A nanobody against an SCP2 sterol-binding domain-containing protein

The target, an SCP2 sterol-binding domain-containing protein from Glycomycetaceae: MATVAECRQILEKMVGSADSKVEKYEGLKDFKRSLVCDITDLGVSFRGVIDDGRFSNLDEGDDPDAEVRMSIASDDLVKVKKKELSPAKALLTGKVKIKASVKDLNRLRKALKVD

The starting binder, a 126-residue nanobody: QVQLVESGGGLVQAGGSLRLSCAASGRNFIRYANGWFRQAPGKEREIVGAIYWRSGSTYYADSVRGRVTISRDYAQNTVYLQMNSLKPEDTAVYYCAALVMEYDPETGLAIIELYWGQGTQVTVSS

Predicted complex (target, then binder):
Amino acid sequence: MATVAECRQILEKMVGSADSKVEKYEGLKDFKRSLVCDITDLGVSFRGVIDDGRFSNLDEGDDPDAEVRMSIASDDLVKVKKKELSPAKALLTGKVKIKASVKDLNRLRKALKVD
Amino acid sequence: QVQLVESGGGLVQAGGSLRLSCAASGRNFIRYANGWFRQAPGKEREIVGAIYWRSGSTYYADSVRGRVTISRDYAQNTVYLQMNSLKPEDTAVYYCAALVMEYDPETGLAIIELYWGQGTQVTVSS
Repeated sequence: MATVAECRQILEKMVGSADSKVEKYEGLKDFKRSLVCDITDLGVSFRGVIDDGRFSNLDEGDDPDAEVRMSIASDDLVKVKKKELSPAKALLTGKVKIKASVKDLNRLRKALKVD
Repeated sequence: QVQLVESGGGLVQAGGSLRLSCAASGRNFIRYANGWFRQAPGKEREIVGAIYWRSGSTYYADSVRGRVTISRDYAQNTVYLQMNSLKPEDTAVYYCAALVMEYDPETGLAIIELYWGQGTQVTVSS
């Protein structure tokens, strides 16, 4: 079980980082959406914007109007950062859930290479 | 709303074979992939293998590679796990899982998540 501070650090390193180009997904070009990431075992949320496959404008808190909502446990977020768990495998093993419009989910599914 | 029902479990002698089935039913969902998982007593649930619904591509865990095959039947909306050369260490509850988009036609919102069946017991005697 990771801490709220560790989860924030992981997400902050994804925000605006040039060396995070490996985290930019080609299928998400021109995909700009508000996003909430719920850390399920800690009971906290992070909000921001996904833009060209990057999570930016990070802040702690909920956004009930977020266009995309996803959930992950703190330990699994650490595994994703360490590249021990790919986004596609996280979906296939039930570690991540994603809620959005059908159109947006199809874009995200293709970008994450889940069939 | 999606329901998964496993069948085909039972008692089998070591070296034997067994075929598990997983039937999916429900409305307002699109299937992307199916997985087979197992949980032995006192152990964590582990993936056995998976099949992508559209492409038919498969993945198998190293512990079972060469001994299992996953296949699908579009018409029956069913996924199969064929297990051969069974060992006592294959004894576990086997779970079917499906990665689906479940969609609400009234709101247009949907969720992608993994849905689980209830499990079926496989027991391999020496």

The site centres on a target strand, Lys97 to Ser101, flanked by helices bearing Leu91, Leu92, Val102 and Leu105. The binder's CDR3 loop runs along this strand, its Ala110 and Ile112 making backbone hydrogen bonds with target Ala100 and Ile98. CDR1 meets target Asn106 and Arg109, while CDR2 reaches the target's last residue, Asp115.

Numbering is sequential along each chain and follows no antibody scheme. All structures and binding effects described here are computed, not measured.

1. Sort the binder change arginine 31 to threonine into one of three bins: predicted stronger, weaker or unchanged. About unchanged. Neither side chain at this CDR1 position keeps a steady hold on the target, which may explain the indifference. Binder Tyr52 picks up a contact with target Val114, but the starting design stays.

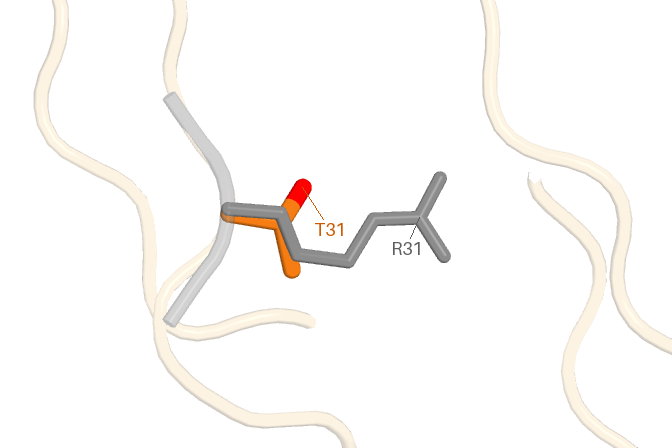
Arginine 31 to threonine, with the old side chain gray and the new one orange; target residues, blue in close-ups, are too distant to appear here. Each close-up shows one of several predicted models, with close polar atoms joined by dashes; a bond that most other predictions lack is treated as absent in the text.

2. In your opinion, does tyrosine 52 to arginine push the binder's predicted affinity up or down? Down. This CDR2 tyrosine rests against target Leu92 and Asp115. Arginine keeps Asp115, adds target Val114 and hydrogen-bonds to the backbone of target Lys113, while binder Leu99 also reaches Val114. These gains apparently cannot replace an aromatic ring against nonpolar Leu92, and tyrosine stays.

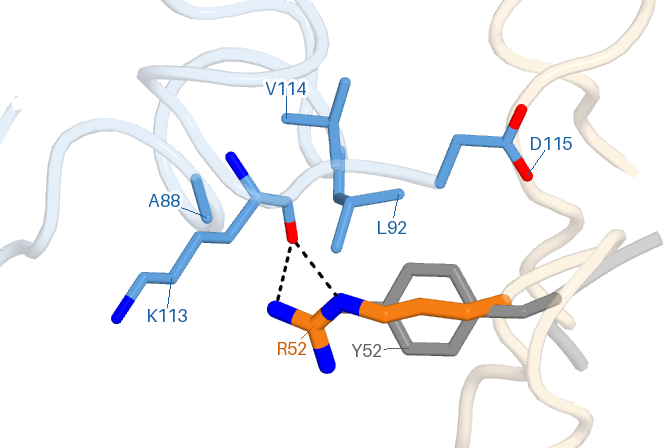
Tyrosine 52 to arginine, with target Leu92, Lys113, Val114 and Asp115.

3. If you try alanine 110 to leucine in the binder, what outcome do you anticipate? A large decline in predicted binding. Ala110 lies against target Val102 while its backbone bonds to target Ala100. With leucine, the binder cannot be placed reliably, perhaps because the extra bulk holds the two backbones apart.

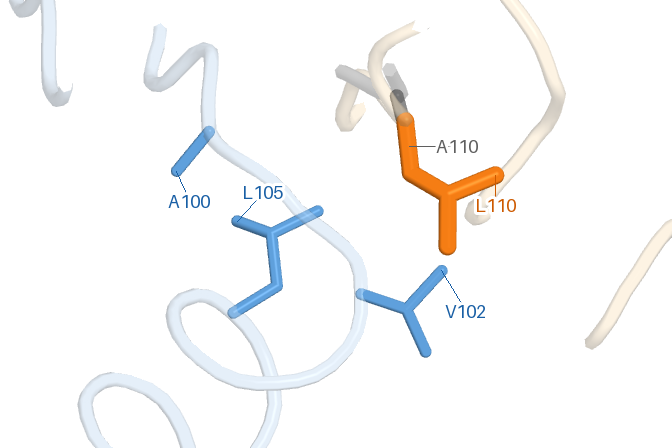
Alanine 110 to leucine, with target Ala100, Val102 and Leu105.

4. What is leucine 109 to isoleucine likely to do to binding? It is predicted to enhance it, and the change is carried forward. In CDR3, leucine touches target Lys99 and Ala100, whereas isoleucine keeps only Lys99, and binder Glu113 loses its salt bridge to target Lys97. The contacts do not explain the gain. Isoleucine's preference for extended backbone shapes may help beside a strand.

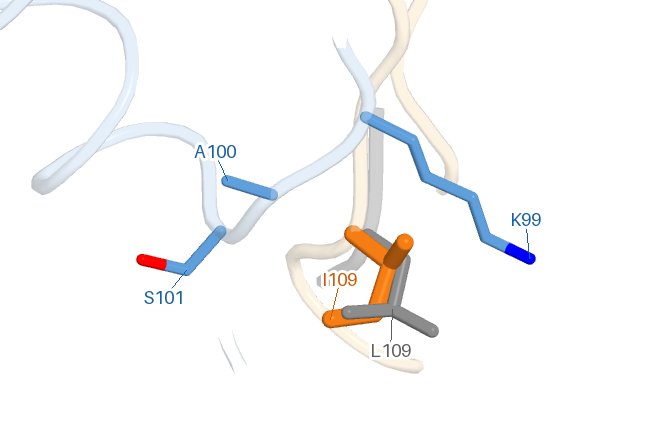
Leucine 109 to isoleucine, with target Lys99, Ala100 and Ser101.

5. Does leucine 114 to tryptophan belong with the stronger, weaker or unchanged binders? Far weaker than the best design so far, the prediction says. Late in CDR3, Leu114 nestles against target Leu92, Thr93 and Gly94, where a helix ends. Tryptophan yields no trustworthy complex, suggesting that its rigid double ring is too large for this spot.

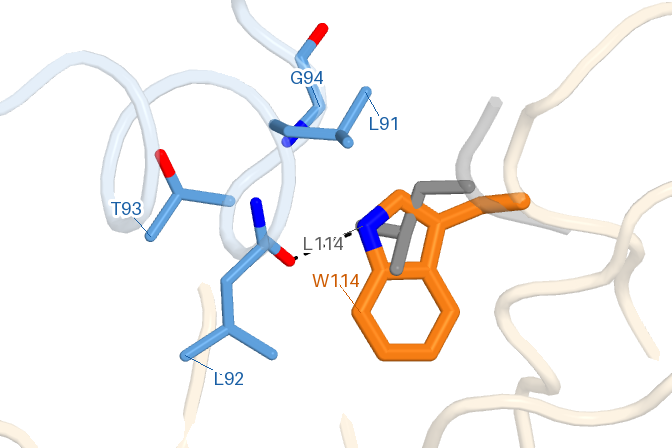
Leucine 114 to tryptophan, with target Leu91, Leu92, Thr93 and Gly94.

6. Would you say methionine 101 to tryptophan moves the computed affinity up or down? Sharply down. The flexible Met101 of CDR3 lies across target Val102 and Leu105, and with tryptophan the binder's position becomes uncertain. Both side chains are hydrophobic, so this patch probably selects for size and shape as well.

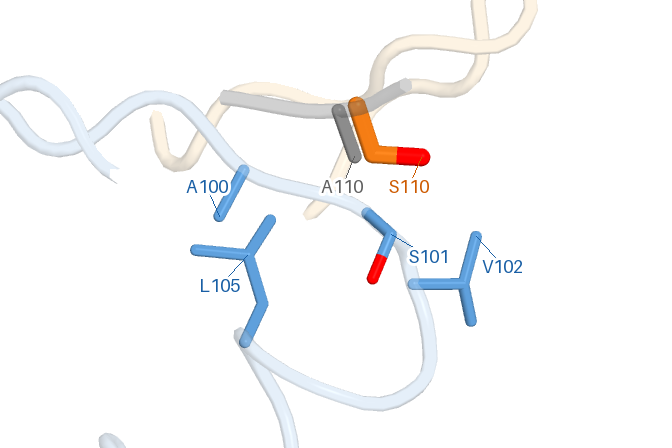
Methionine 101 to tryptophan, with target Val102, Leu105, Asn106 and Arg109.

7. What do you anticipate from alanine 110 to serine? A steep decline in modelled binding. Alanine's contacts with target Ala100 and Val102 give way to a complex too uncertain to interpret. Serine adds only a hydroxyl, so either space is very tight or a polar group is poorly accommodated beside Val102.

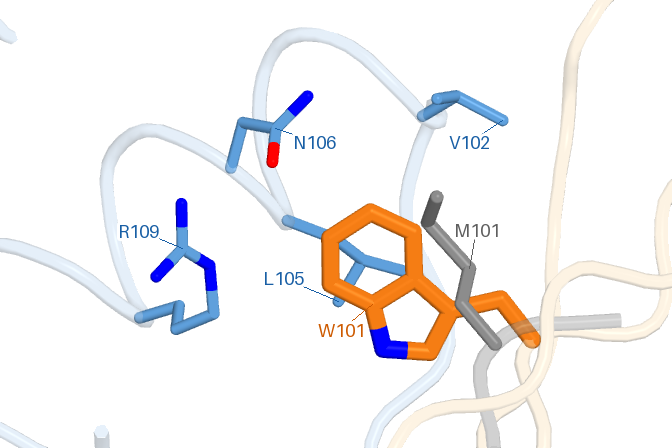
Alanine 110 to serine, with target Ala100, Ser101, Val102 and Leu105.

8. What is serine 55 to arginine likely to do to predicted binding? Next to nothing. This CDR2 serine only grazes target Asp115, while the longer arginine leans against it. Despite the opposite charges, no salt bridge appears, and the added contact may be too peripheral to matter. Serine stays.

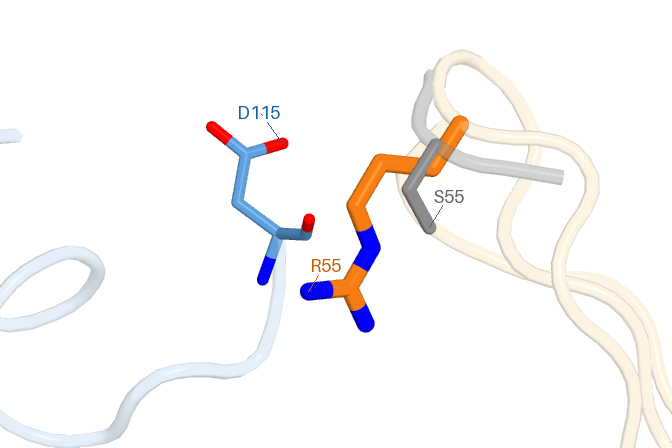
Serine 55 to arginine, with target Asp115.

9. Which bin takes isoleucine 111 to threonine: stronger, weaker or no change? Weaker, by prediction. In CDR3, Ile111 lies against target Lys97 and Lys99, whose long hydrocarbon stems can offer a nonpolar surface. The smaller, more polar threonine merely brushes target Ile98, Lys99 and Leu105. New contacts from binder Tyr32 to target Val114 and binder Ile112 to target Leu91 seem not to compensate.

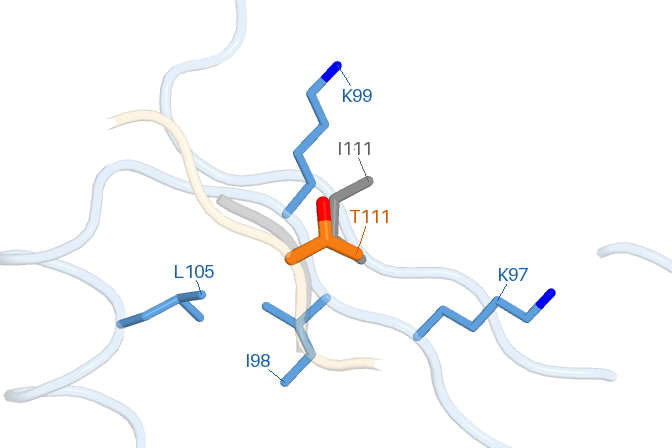
Isoleucine 111 to threonine, with target Lys97, Ile98, Lys99 and Leu105.

10. In your view, does alanine 110 to aspartate raise or lower the predicted affinity? It lowers it greatly, and no dependable binding arrangement emerges. Where alanine bonds to target Ala100 and touches Val102, aspartate would bring both extra bulk and a charge that is costly to remove from water.

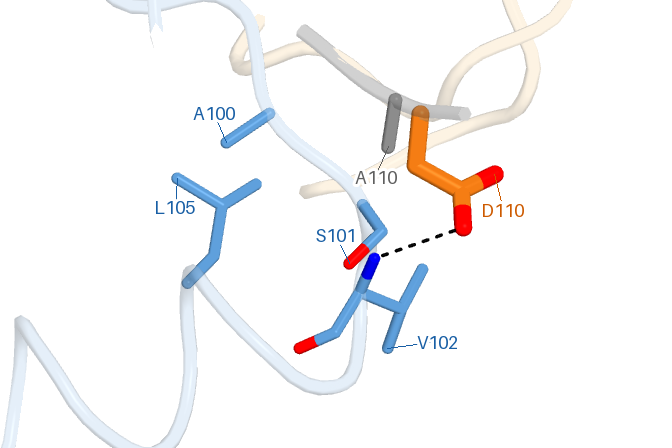
Alanine 110 to aspartate, with target Ala100, Ser101, Val102 and Leu105.

11. If you try alanine 110 to leucine with binder Ile109 now in place, what do you expect? A large predicted decline, as in step 3. The binder again has no reliable placement, so the new neighbor does not appear to make room beside target Ala100 and Val102.

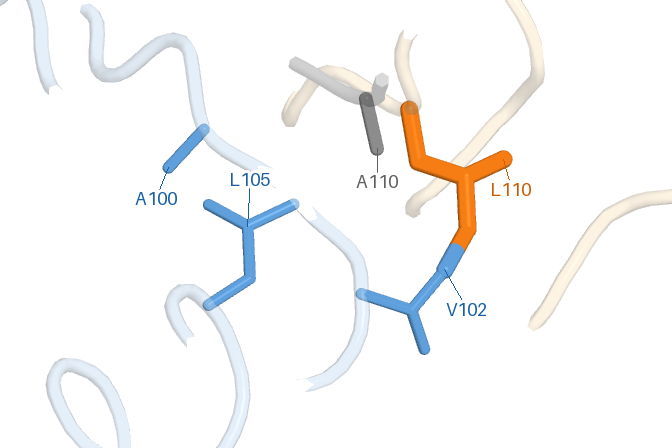
Alanine 110 to leucine, shown beside target Ala100, Val102 and Leu105.

12. How is alanine 33 to proline likely to affect binding? It is predicted to diminish it severely. Ala33 in CDR1 hardly reaches target Leu92, so lost contact cannot readily explain why the complex becomes uncertain. Proline restricts the backbone and removes an amide hydrogen, which may distort the nanobody itself.

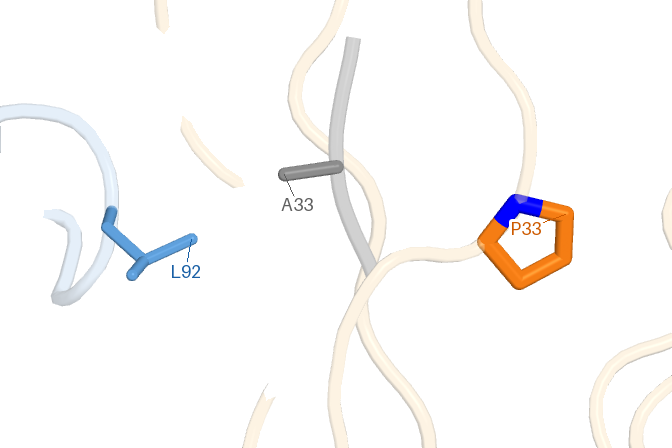
Alanine 33 to proline, with the variant laid onto the earlier design's pose beside target Leu92.

13. Where would you sort isoleucine 111 to aspartate: stronger, weaker or unchanged? Much weaker in the prediction, with no credible bound arrangement. A negative charge might seem a good partner for target Lys97 and Lys99, both of which isoleucine touches. Together with step 9, however, this suggests that nonpolar contact and a strand-favoring residue matter more here.

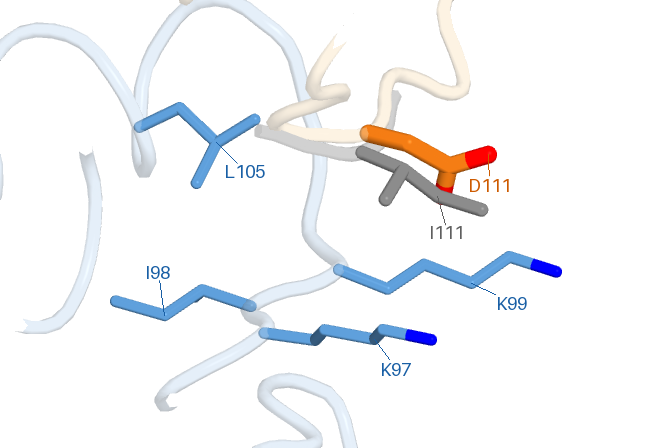
Isoleucine 111 to aspartate, with target Lys97, Ile98, Lys99 and Leu105.

14. Do you think alanine 110 to glycine pushes the computed affinity up or down? Up, by a large margin, and glycine joins Ile109 in the best design so far. The backbone hydrogen bond to target Ala100 remains, while the contact with target Val102 disappears. Since leucine, serine and aspartate all fare badly, even alanine's methyl group may crowd the paired backbones. Glycine's wider range of backbone angles could also help.

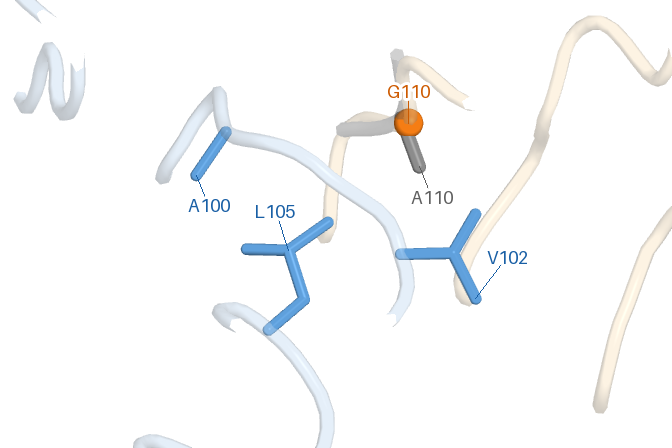
Alanine 110 to glycine, with target Ala100, Val102 and Leu105.

15. What outcome would you anticipate for tyrosine 32 to aspartate? Essentially no change in predicted binding. The CDR1 tyrosine rests against target Arg109, and aspartate forms a salt bridge with it instead, while binder Tyr52 loses touch with target Asp115. The gains and losses seem to cancel, and tyrosine stays.

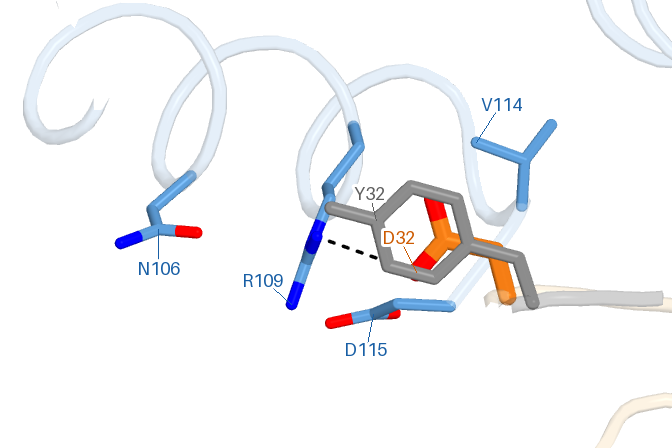
Tyrosine 32 to aspartate, with target Asn106, Arg109, Val114 and Asp115.

16. What is glycine 110 to methionine likely to do to modelled binding? Diminish it greatly. Glycine meets target Ala100 through its backbone alone, whereas methionine leaves the binder without a convincing position. Even a flexible, nonpolar side chain seems unable to fit here.

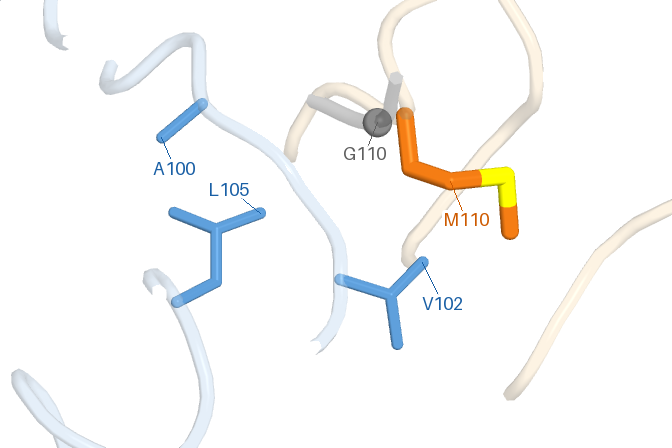
Glycine 110 to methionine, with target Ala100, Val102 and Leu105.

17. Is the binder with glutamate 113 to tyrosine predicted to be stronger, weaker or unchanged? Stronger, and the change is kept. Both residues at this CDR3 position lie against target Lys97, and glutamate has no salt bridge to give up at this stage. An aromatic ring may cover the lysine's stem better. Binder Tyr32 also gains a contact with target Val114, which could contribute.

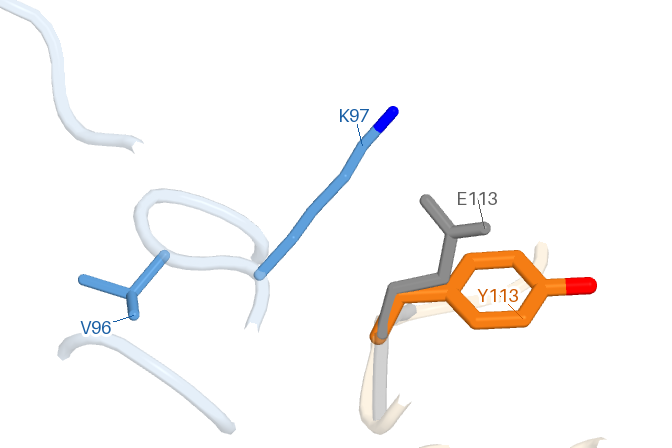
Glutamate 113 to tyrosine, with target Val96 and Lys97.

18. Which way would you say glycine 110 to aspartate moves the predicted affinity? Far down. Glycine's backbone bond to target Ala100 gives way to a complex that cannot be modelled with confidence. As in step 10, bulk and charge probably obstruct the close approach of the strands, and glycine stays.

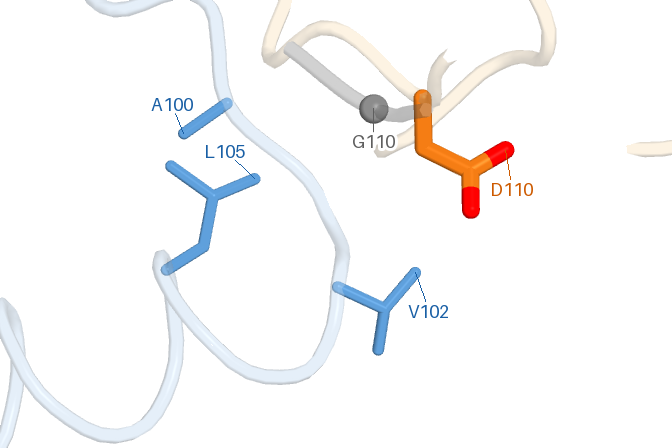
Glycine 110 to aspartate, with target Ala100, Val102 and Leu105.

The best design overall combines leucine 109 to isoleucine, alanine 110 to glycine and glutamate 113 to tyrosine, all in CDR3. It is predicted to bind far better than the start, with a confidently modelled interface.

Its sequence: QVQLVESGGGLVQAGGSLRLSCAASGRNFIRYANGWFRQAPGKEREIVGAIYWRSGSTYYADSVRGRVTISRDYAQNTVYLQMNSLKPEDTAVYYCAALVMEYDPETGIGIIYLYWGQGTQVTVSS

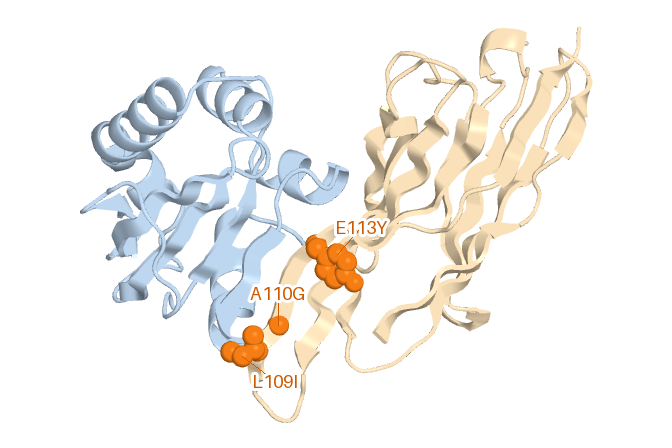
The whole final complex, with the target pale blue, the binder pale orange and the side chains that differ from the start as orange spheres.

Against this target, the predictions favor a CDR3 that pairs closely with the strand at the centre of the site. In the final model, binder Gly108, Gly110 and Ile112 make backbone hydrogen bonds with target Val102, Ala100 and Ile98, respectively. Position 110 does best with no side chain. Around it, binder Ile109, Ile111 and Tyr113 cover target Lys99 and Lys97, and at 111 and 113 nonpolar or aromatic residues outperform acidic ones.

On the flanks, the predictions favor keeping medium-sized hydrophobic side chains: binder Met101 against target Val102 and Leu105, and binder Leu114 against target Leu92 to Gly94. Tyrosine is preferred to arginine at binder position 52, while the changes tried at 31, 32 and 55 matter little. Binder Phe37, Leu99 and Tyr103 add contacts, and binder Arg54 forms a salt bridge with target Asp115, but no step tests their importance.

The predictions argue against anything larger than alanine at binder position 110, small polar or acidic residues at 111, tryptophan at 101 or 114, and proline at 33.